# Side-chain swaps in a minibinder against UPF0102 protein cgR_1859

The target, UPF0102 protein cgR_1859 from Corynebacterium glutamicum: MKTQKQYLGAFGEDVALQQYLDDQATLLDRNVRYSCGELDLIVRLASGVVVFVEVKTRRGSAFDSAAAVNNQKMLRMRRAAALWLEGKPYTPIRFDVVAIVLDPHTGRPGITVYEDVEHGAR

The starting 70-residue minibinder: NKFKKKNKFLPVNFSIEEILKKIKEFLKRAIELKKEMPNPGDDGREELEEDFEDIMHMLRFLLSQLKEQQ

The two are predicted to dock like this:
Amino acid sequence: MKTQKQYLGAFGEDVALQQYLDDQATLLDRNVRYSCGELDLIVRLASGVVVFVEVKTRRGSAFDSAAAVNNQKMLRMRRAAALWLEGKPYTPIRFDVVAIVLDPHTGRPGITVYEDVEHGAR
Amino acid sequence: NKFKKKNKFLPVNFSIEEILKKIKEFLKRAIELKKEMPNPGDDGREELEEDFEDIMHMLRFLLSQLKEQQ
């Protein structure tokens, strides 16, 4: 049985994924878990770039810096991405953060995409 | 580290099949919350009421998306 946080998170991930699909991206993988870190969504853009996407879902009107991903979280994402890339052909990569804020009265999702938050994880 | 901010707008373009699947899942969750709802004034009731309202808001959104697909 899913917790309420899992219902909100899954919905936010589906919303985020659809934004990339609408821009002609394809889904490569999702909810990838390693001991060193996790990846919410992995998509390939029409350009061929592979994007590792972190999805943050909140309810309410708070618009504090949802784009802030602390250094420890970025390190975990980079480590997970490295493992996912093992054995695959070279490809340019990017890390994005998608913030989903659900309107507390209507449930309408507000979507903000922060592209290229690490310029190739340096 | 600078990043580019790009906002996307509604509507979200789920397929009809995906919308119906999500509606079914969220209806089931709403029913579960109603069955588990503590009595008024009991510990935890406010939290579950908020959870129920969230599910109902998401259902309202999904129904609006389904109507636009008509």

The site includes the target's helix running from Gln4 to Asp23, a strand around Ile111 to Glu115, the loop at Pro104 and His105, and Arg59. The binder meets it with an N-terminal loop and two helices. All structures and binding outcomes here are computed predictions, with nothing measured in an assay. Each variant swaps binder residues in the incumbent, the best design so far.

## N1T and K8T

What happens when threonine replaces the binder's loop residues Asn1 and Lys8?

Result: Predicted binding is about the same, and the incumbent stays. Asn1 only grazes the target, and Thr1 makes no lasting contact. Thr8 keeps Lys8's backbone hydrogen bond to target Ile111, a bond that needs no particular side chain.

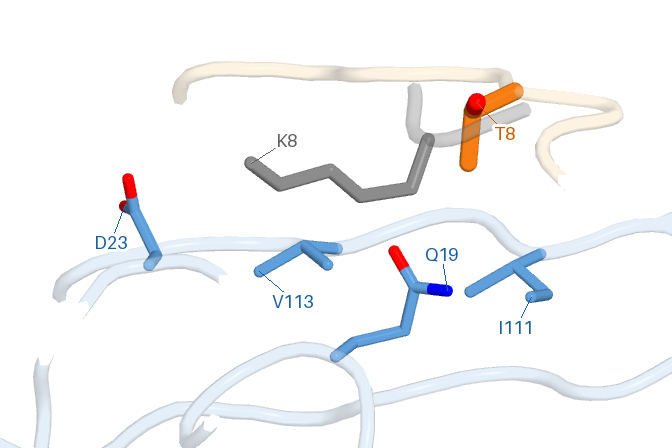
K8T near target Gln19, Ile111 and Val113, with the old side chain gray, the new one orange and target residues blue. In every panel, a dashed line is a polar contact in that particular model; the description keeps to bonds found in a majority of the models.

## F3M and D54S

How does the binder fare with methionine at loop position 3 and serine at position 54 in helix 2?

Result: It is predicted to bind more weakly, and both swaps are dropped. In the incumbent, Phe3 rests on target Val117 and Asp54 forms a salt bridge with target Arg59. The variant has no reliable placement on the target. Serine cannot supply the charge for that bridge, a plausible cause, though F3M may contribute.

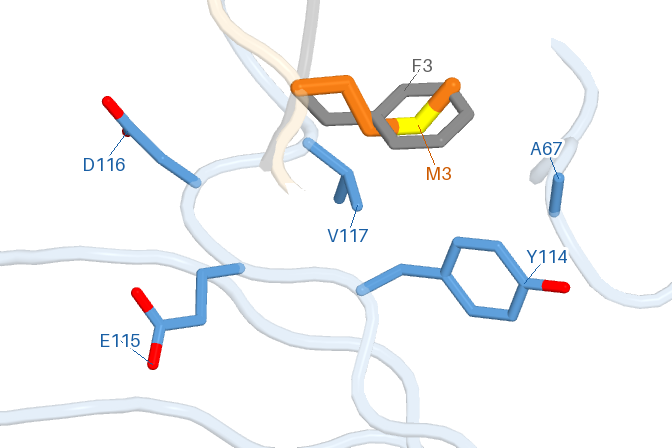
F3M near target Tyr114, Glu115 and Val117.

## K4Q and N7A

What if the binder's loop takes glutamine for Lys4 and alanine for Asn7?

Result: The prediction is level, so the incumbent remains. Lys4's backbone bond to target Glu115 gives way to Gln4 lying against target Tyr114. Asn7's hydrogen bond to target Thr112 is replaced by a backbone bond from Ala7 to target Val113. The loop seems able to settle along this strand in more than one way.

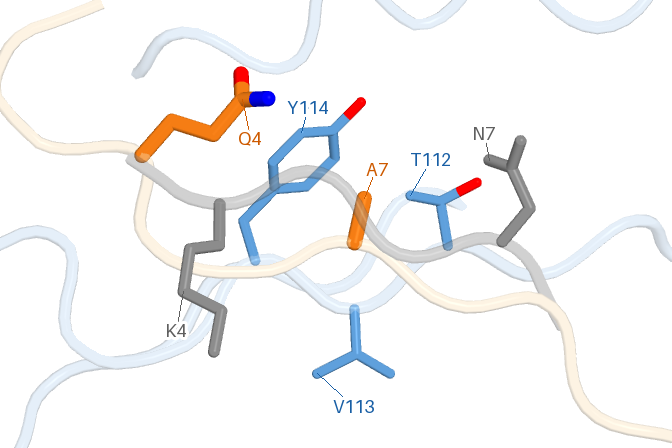
K4Q and N7A near target Thr112, Val113 and Tyr114, with the old binder laid onto the new pose.

## E25D and E32D

What comes of shortening two glutamates in the binder's helix 1?

Result: The predicted effect is neutral, and neither swap is kept. Asp25 loses the salt bridge to target Lys2 and only brushes target Tyr7, while Asp32 gives up the contact with target Met1. These peripheral interactions appear dispensable.

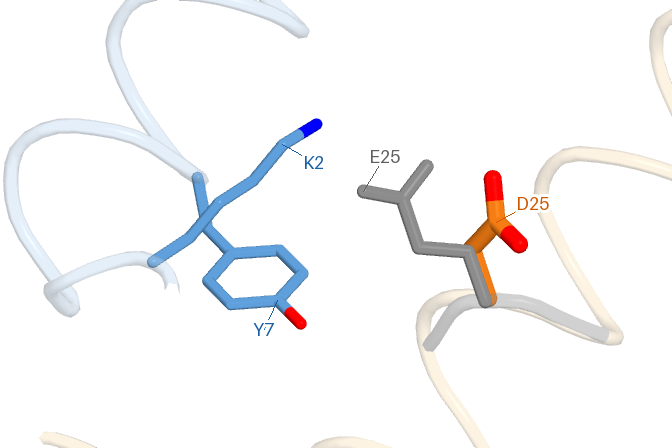
E25D near target Lys2 and Tyr7.

## K8N and L10D

How do asparagine at position 8 and aspartate at position 10 affect the binder's loop?

Result: The variant roughly ties in the prediction and is set aside. Asn8 retains the backbone bond to target Ile111 and adds a hydrogen bond to target Gln19, while binder Arg60 loses its bond to target His105. Neither leucine nor aspartate at position 10 holds a steady contact.

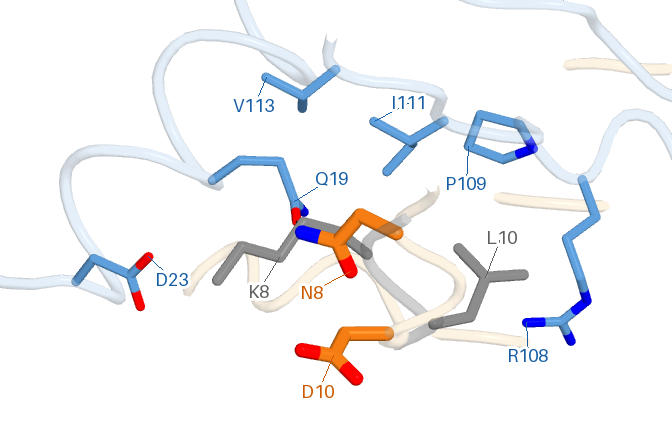
K8N and L10D near target Gln19, Arg108 and Ile111.

## D54E and H57N

What follows when the binder's helix 2 takes glutamate for Asp54 and asparagine for His57?

Result: The modelled interface improves, and this variant becomes the incumbent. Glu54 keeps the salt bridge with target Arg59 and, one methylene longer, also hydrogen-bonds to target Gln4. The smaller Asn57 still bonds to the backbone of target Pro104 and lies against His105, but touches less of that loop. Binder Glu25 and Glu32 lose their contacts. Glu54's extra reach is a likely benefit, although the swaps are not tested apart.

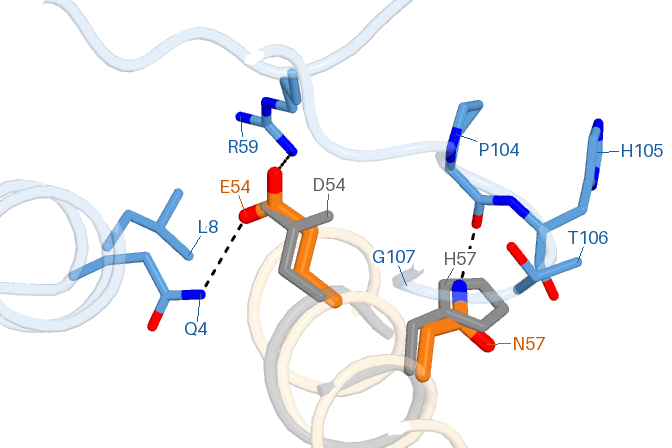
H57N and D54E near target Gln4, Arg59, Pro104 and His105.

## K2F and E25K

What about phenylalanine at binder loop position 2, with a charge reversal at 25 in helix 1?

Result: Predicted binding hardly moves, and the incumbent holds. Phe2, like the lysine before it, only skims target Asp116. Lys25 leans on target Tyr7, which Glu25 scarcely reaches in this incumbent. Position 25 apparently accepts either charge.

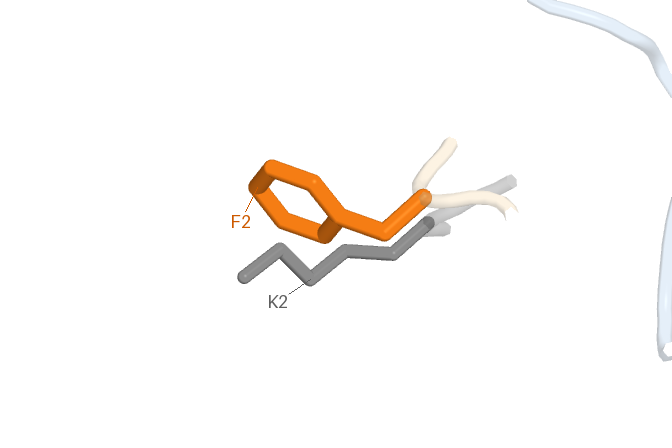
K2F, with no target residue close enough to be drawn.

## R29G and F61H

How does the binder respond to glycine for Arg29 in helix 1 and histidine for Phe61 in helix 2?

Result: It comes out far behind in the prediction and is discarded. Arg29 normally hydrogen-bonds to target Gln4 and lies on Tyr7, while Phe61 sits against target Phe11 and Gly107 to Pro109. The variant finds no dependable pose. Glycine removes a side chain and tends to destabilize helices, and histidine is more polar than phenylalanine, so either could be responsible.

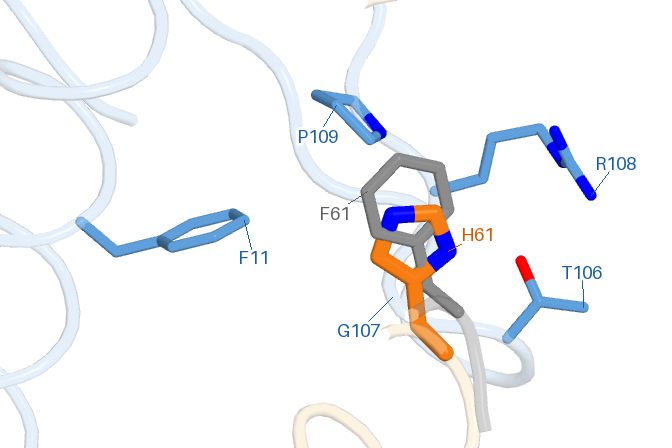
F61H near target Phe11, Gly107, Arg108 and Pro109.

## F3L and V12L

What does leucine do in place of the binder's loop residues Phe3 and Val12?

Result: The prediction shows little difference, so neither is adopted. Position 3 shifts from target Tyr114 to Val117. Leu12 stays on target Val15 but loses Val12's contact with target Gln18. Both positions remain hydrophobic, which may be enough.

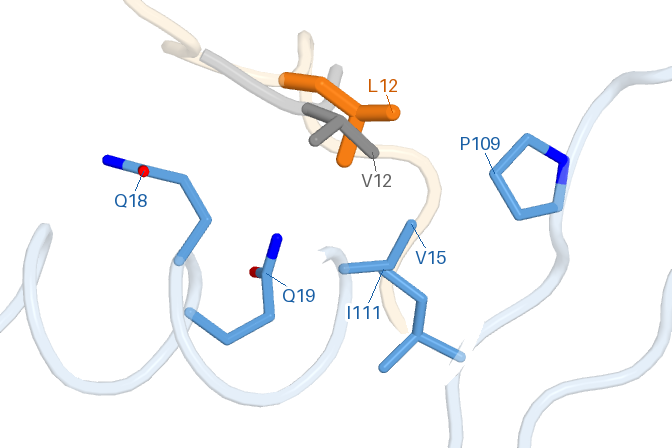
V12L near target Val15, Gln18 and Pro109.

## K4V and F61A

What if the binder's loop residue Lys4 becomes valine and Phe61 in helix 2 becomes alanine?

Result: The predicted effect is strongly negative, and the incumbent stands. Lys4 lies against target Glu115 in the incumbent, but the variant cannot be placed with confidence. Alanine would leave a gap where Phe61 meets target Phe11 and Pro109. With a second large setback involving Phe61, its ring is the likelier loss.

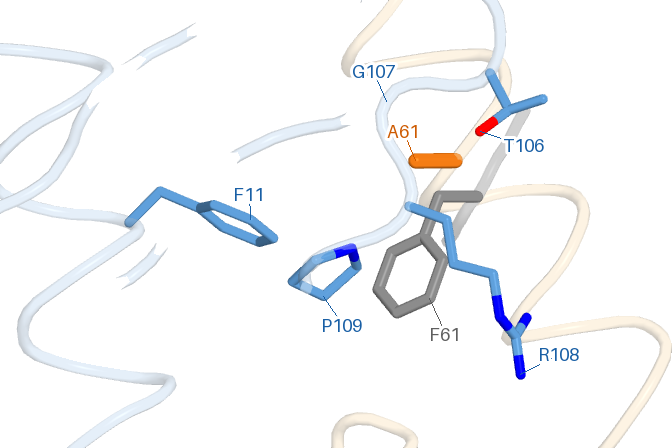
F61A near target Phe11, Gly107, Arg108 and Pro109.

## E54S and Q65R

How do serine for Glu54 and arginine for Gln65 work out in the binder's helix 2?

Result: The modelled interface deteriorates sharply, and the pair is dropped. No trustworthy pose emerges. Gln65 only grazes target Arg108, though an arginine there might be repelled. Serine lacks the charge and length with which Glu54 engages target Arg59 and Gln4. Both variants with Ser54 fall behind, suggesting that the acid matters.

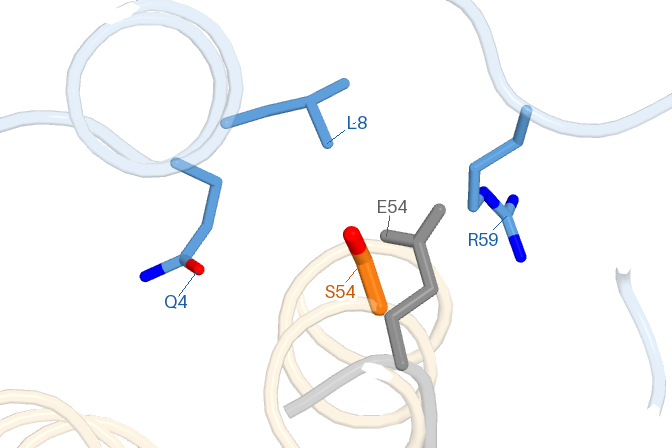
E54S near target Gln4, Leu8 and Arg59.

## K4R and F14I

What happens with arginine for Lys4 and isoleucine for Phe14 in the binder's loop?

Result: The variant is predicted to bind much more weakly and is not kept. Its position on the target is uncertain. Arginine preserves Lys4's charge beside target Glu115. Isoleucine is the more drastic change, replacing a flat ring that spans target Asp14, Val15 and Gln18, and is the likelier cause.

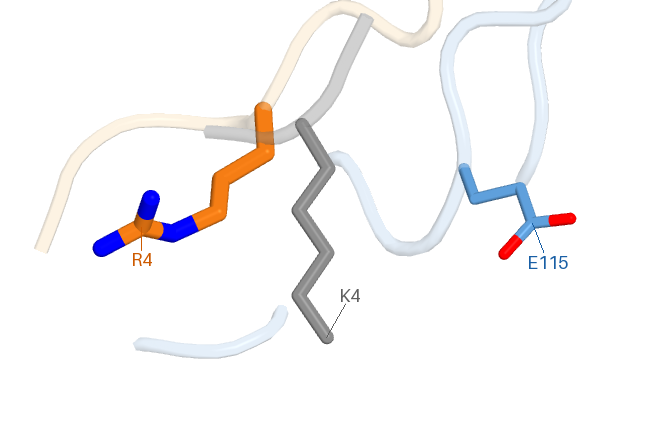
K4R near target Glu115.

## K4V and F14V

And with valine at both of those binder positions?

Result: This variant trails far behind in the prediction, leaving the incumbent in place. Again there is no convincing pose. Valine, like isoleucine, is hydrophobic but probably cannot cover the stretch of target helix that Phe14 does. K4V accompanies it, so the cause is not isolated.

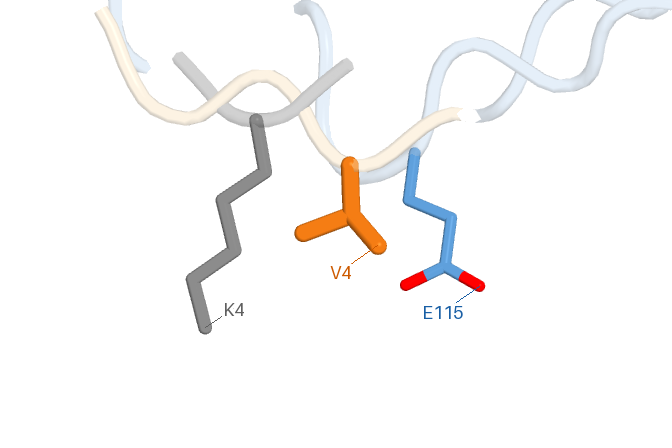
K4V near target Glu115.

## L10E and M58I

What is the effect of glutamate for the binder's loop residue Leu10 and isoleucine for Met58 in helix 2?

Result: The variant is predicted to bind more tightly and takes over as incumbent. Leu10 hardly reaches target Ile111, and Glu10 has no steady partner. Ile58 keeps Met58's contacts with target Phe11 and Leu102 but loses Leu8, while binder Glu25 regains target Lys2 and Tyr7. A less flexible hydrophobic side chain may suit position 58, but the contacts do not clearly explain the gain.

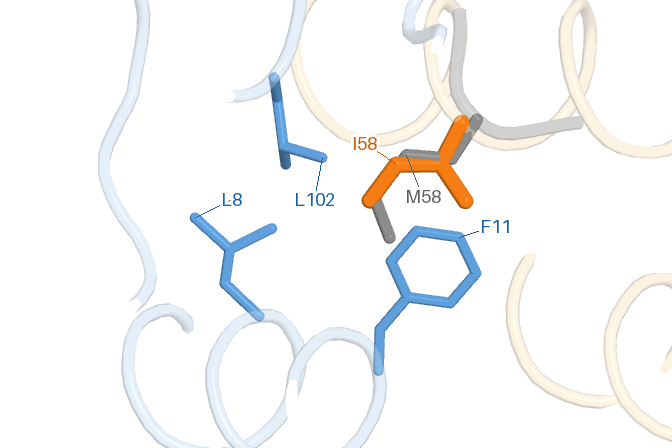
M58I near target Leu8, Phe11 and Leu102.

## K5F and I55T

How does the binder do with phenylalanine for Lys5 in the loop and threonine for Ile55 in helix 2?

Result: The predicted effect is positive, and both swaps carry forward. Lys5 only brushes target Val113 and Tyr114, whereas Phe5 settles against the Tyr114 ring. Ile55 simply rests on target Gln4, whereas Thr55 hydrogen-bonds to it. Aromatic meets aromatic and polar meets polar, so either match could account for the gain.

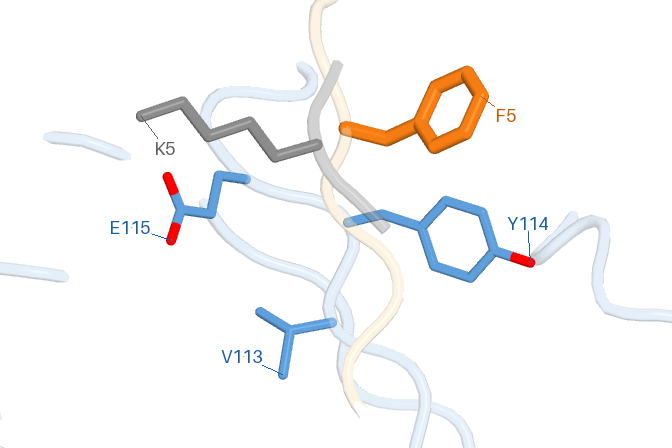
K5F near target Val113, Tyr114 and Glu115.

## N13P and R29G

What results from proline for the binder's loop residue Asn13 and glycine for Arg29 in helix 1?

Result: The variant comes out behind in the prediction, and the incumbent stays. Pro13 keeps the backbone bond to target Gln18 but loses Asn13's bond to target Asp22. Gly29 loses target Gln4 and Tyr7, and binder Asp51 and Glu54 also stop hydrogen-bonding to Gln4. Binder Glu10 gains a salt bridge with target Arg108, evidently too little compensation. Arg29 may help organize the bonds around Gln4.

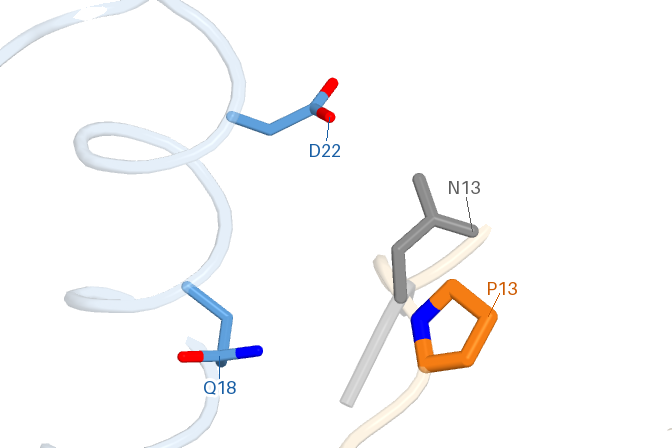
N13P near target Gln18 and Asp22.

## F9G and K22E

What if the binder's loop residue Phe9 becomes glycine and Lys22 in helix 1 becomes glutamate?

Result: It comes out ahead in the prediction and becomes the incumbent. Phe9's contact with target Gly110 disappears, and Gly9 only grazes target Arg108. Glu22 still lies against target Phe11 and Asp14, but trades a salt bridge for a nearby like charge. Binder Lys21 takes over the bridge to Asp14, and binder Phe14 gains contact with target Phe11. These adjustments may explain a gain that the swapped residues' own contacts do not.

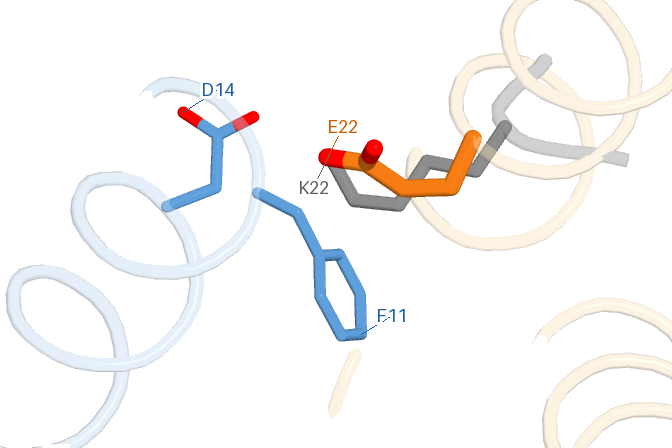
K22E near target Phe11 and Asp14.

## K4V and S64K

How do valine for the binder's loop residue Lys4 and lysine for Ser64 in helix 2 compare?

Result: Predicted binding is essentially unchanged, and neither swap is retained. Val4 stays against target Glu115 and adds a backbone bond to it, while neither residue at 64 holds a contact. Valine's harmlessness here suggests that the earlier K4V setbacks came from F61A and F14V.

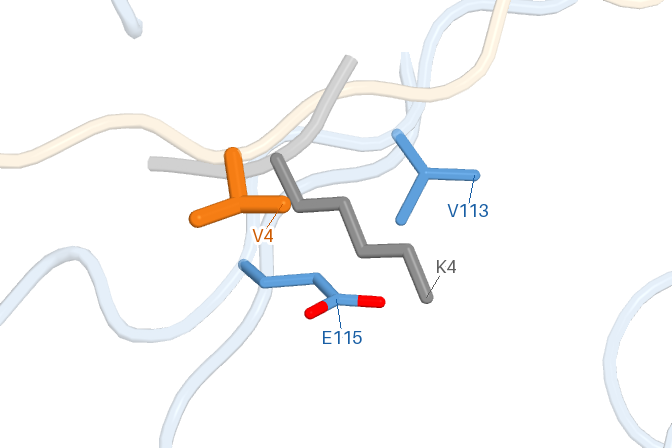
K4V near target Val113 and Glu115.

## The final design

The best design overall carries K5F, F9G, L10E, K22E, D54E, I55T, H57N and M58I. It is predicted to bind far more tightly than the start, with a confidently modelled interface.

Its sequence: NKFKFKNKGEPVNFSIEEILKEIKEFLKRAIELKKEMPNPGDDGREELEEDFEETMNILRFLLSQLKEQQ

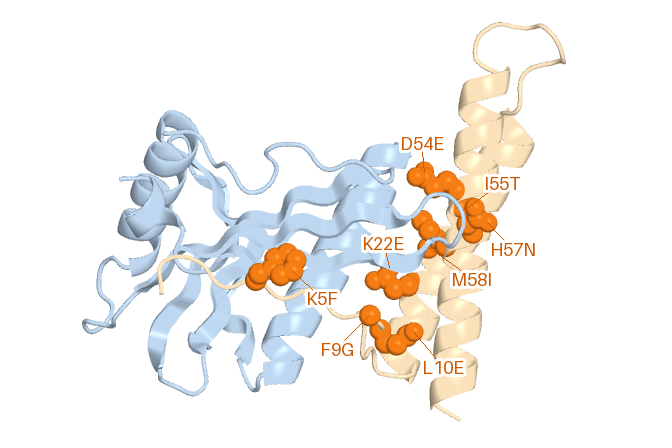
The final complex, with the target pale blue, the binder pale orange and side chains that differ from the start as orange spheres.

## What this target wants from a binder

The predictions favor hydrophobic cover around target Phe11, supplied by binder Phe14, Phe26, Ile58, Phe61 and Leu62. Phenylalanine looks especially important at 14 and 61, although every swap there comes paired with another.

They also favor polar partners for target Gln4, namely binder Arg29, Glu54 and Thr55, with the acid at 54 also reaching target Arg59. In the best model, binder Lys21 pairs with target Asp14, Asn57 bonds to the backbone of target Pro104, and Phe3 and Phe5 lie along the target's strand.

Binder positions 1, 2, 4, 7, 8, 10, 25, 32 and 64 appear tolerant of the swaps tried. The predictions argue against smaller or more polar residues at 61, short branched ones at 14, serine at 54 and glycine at 29.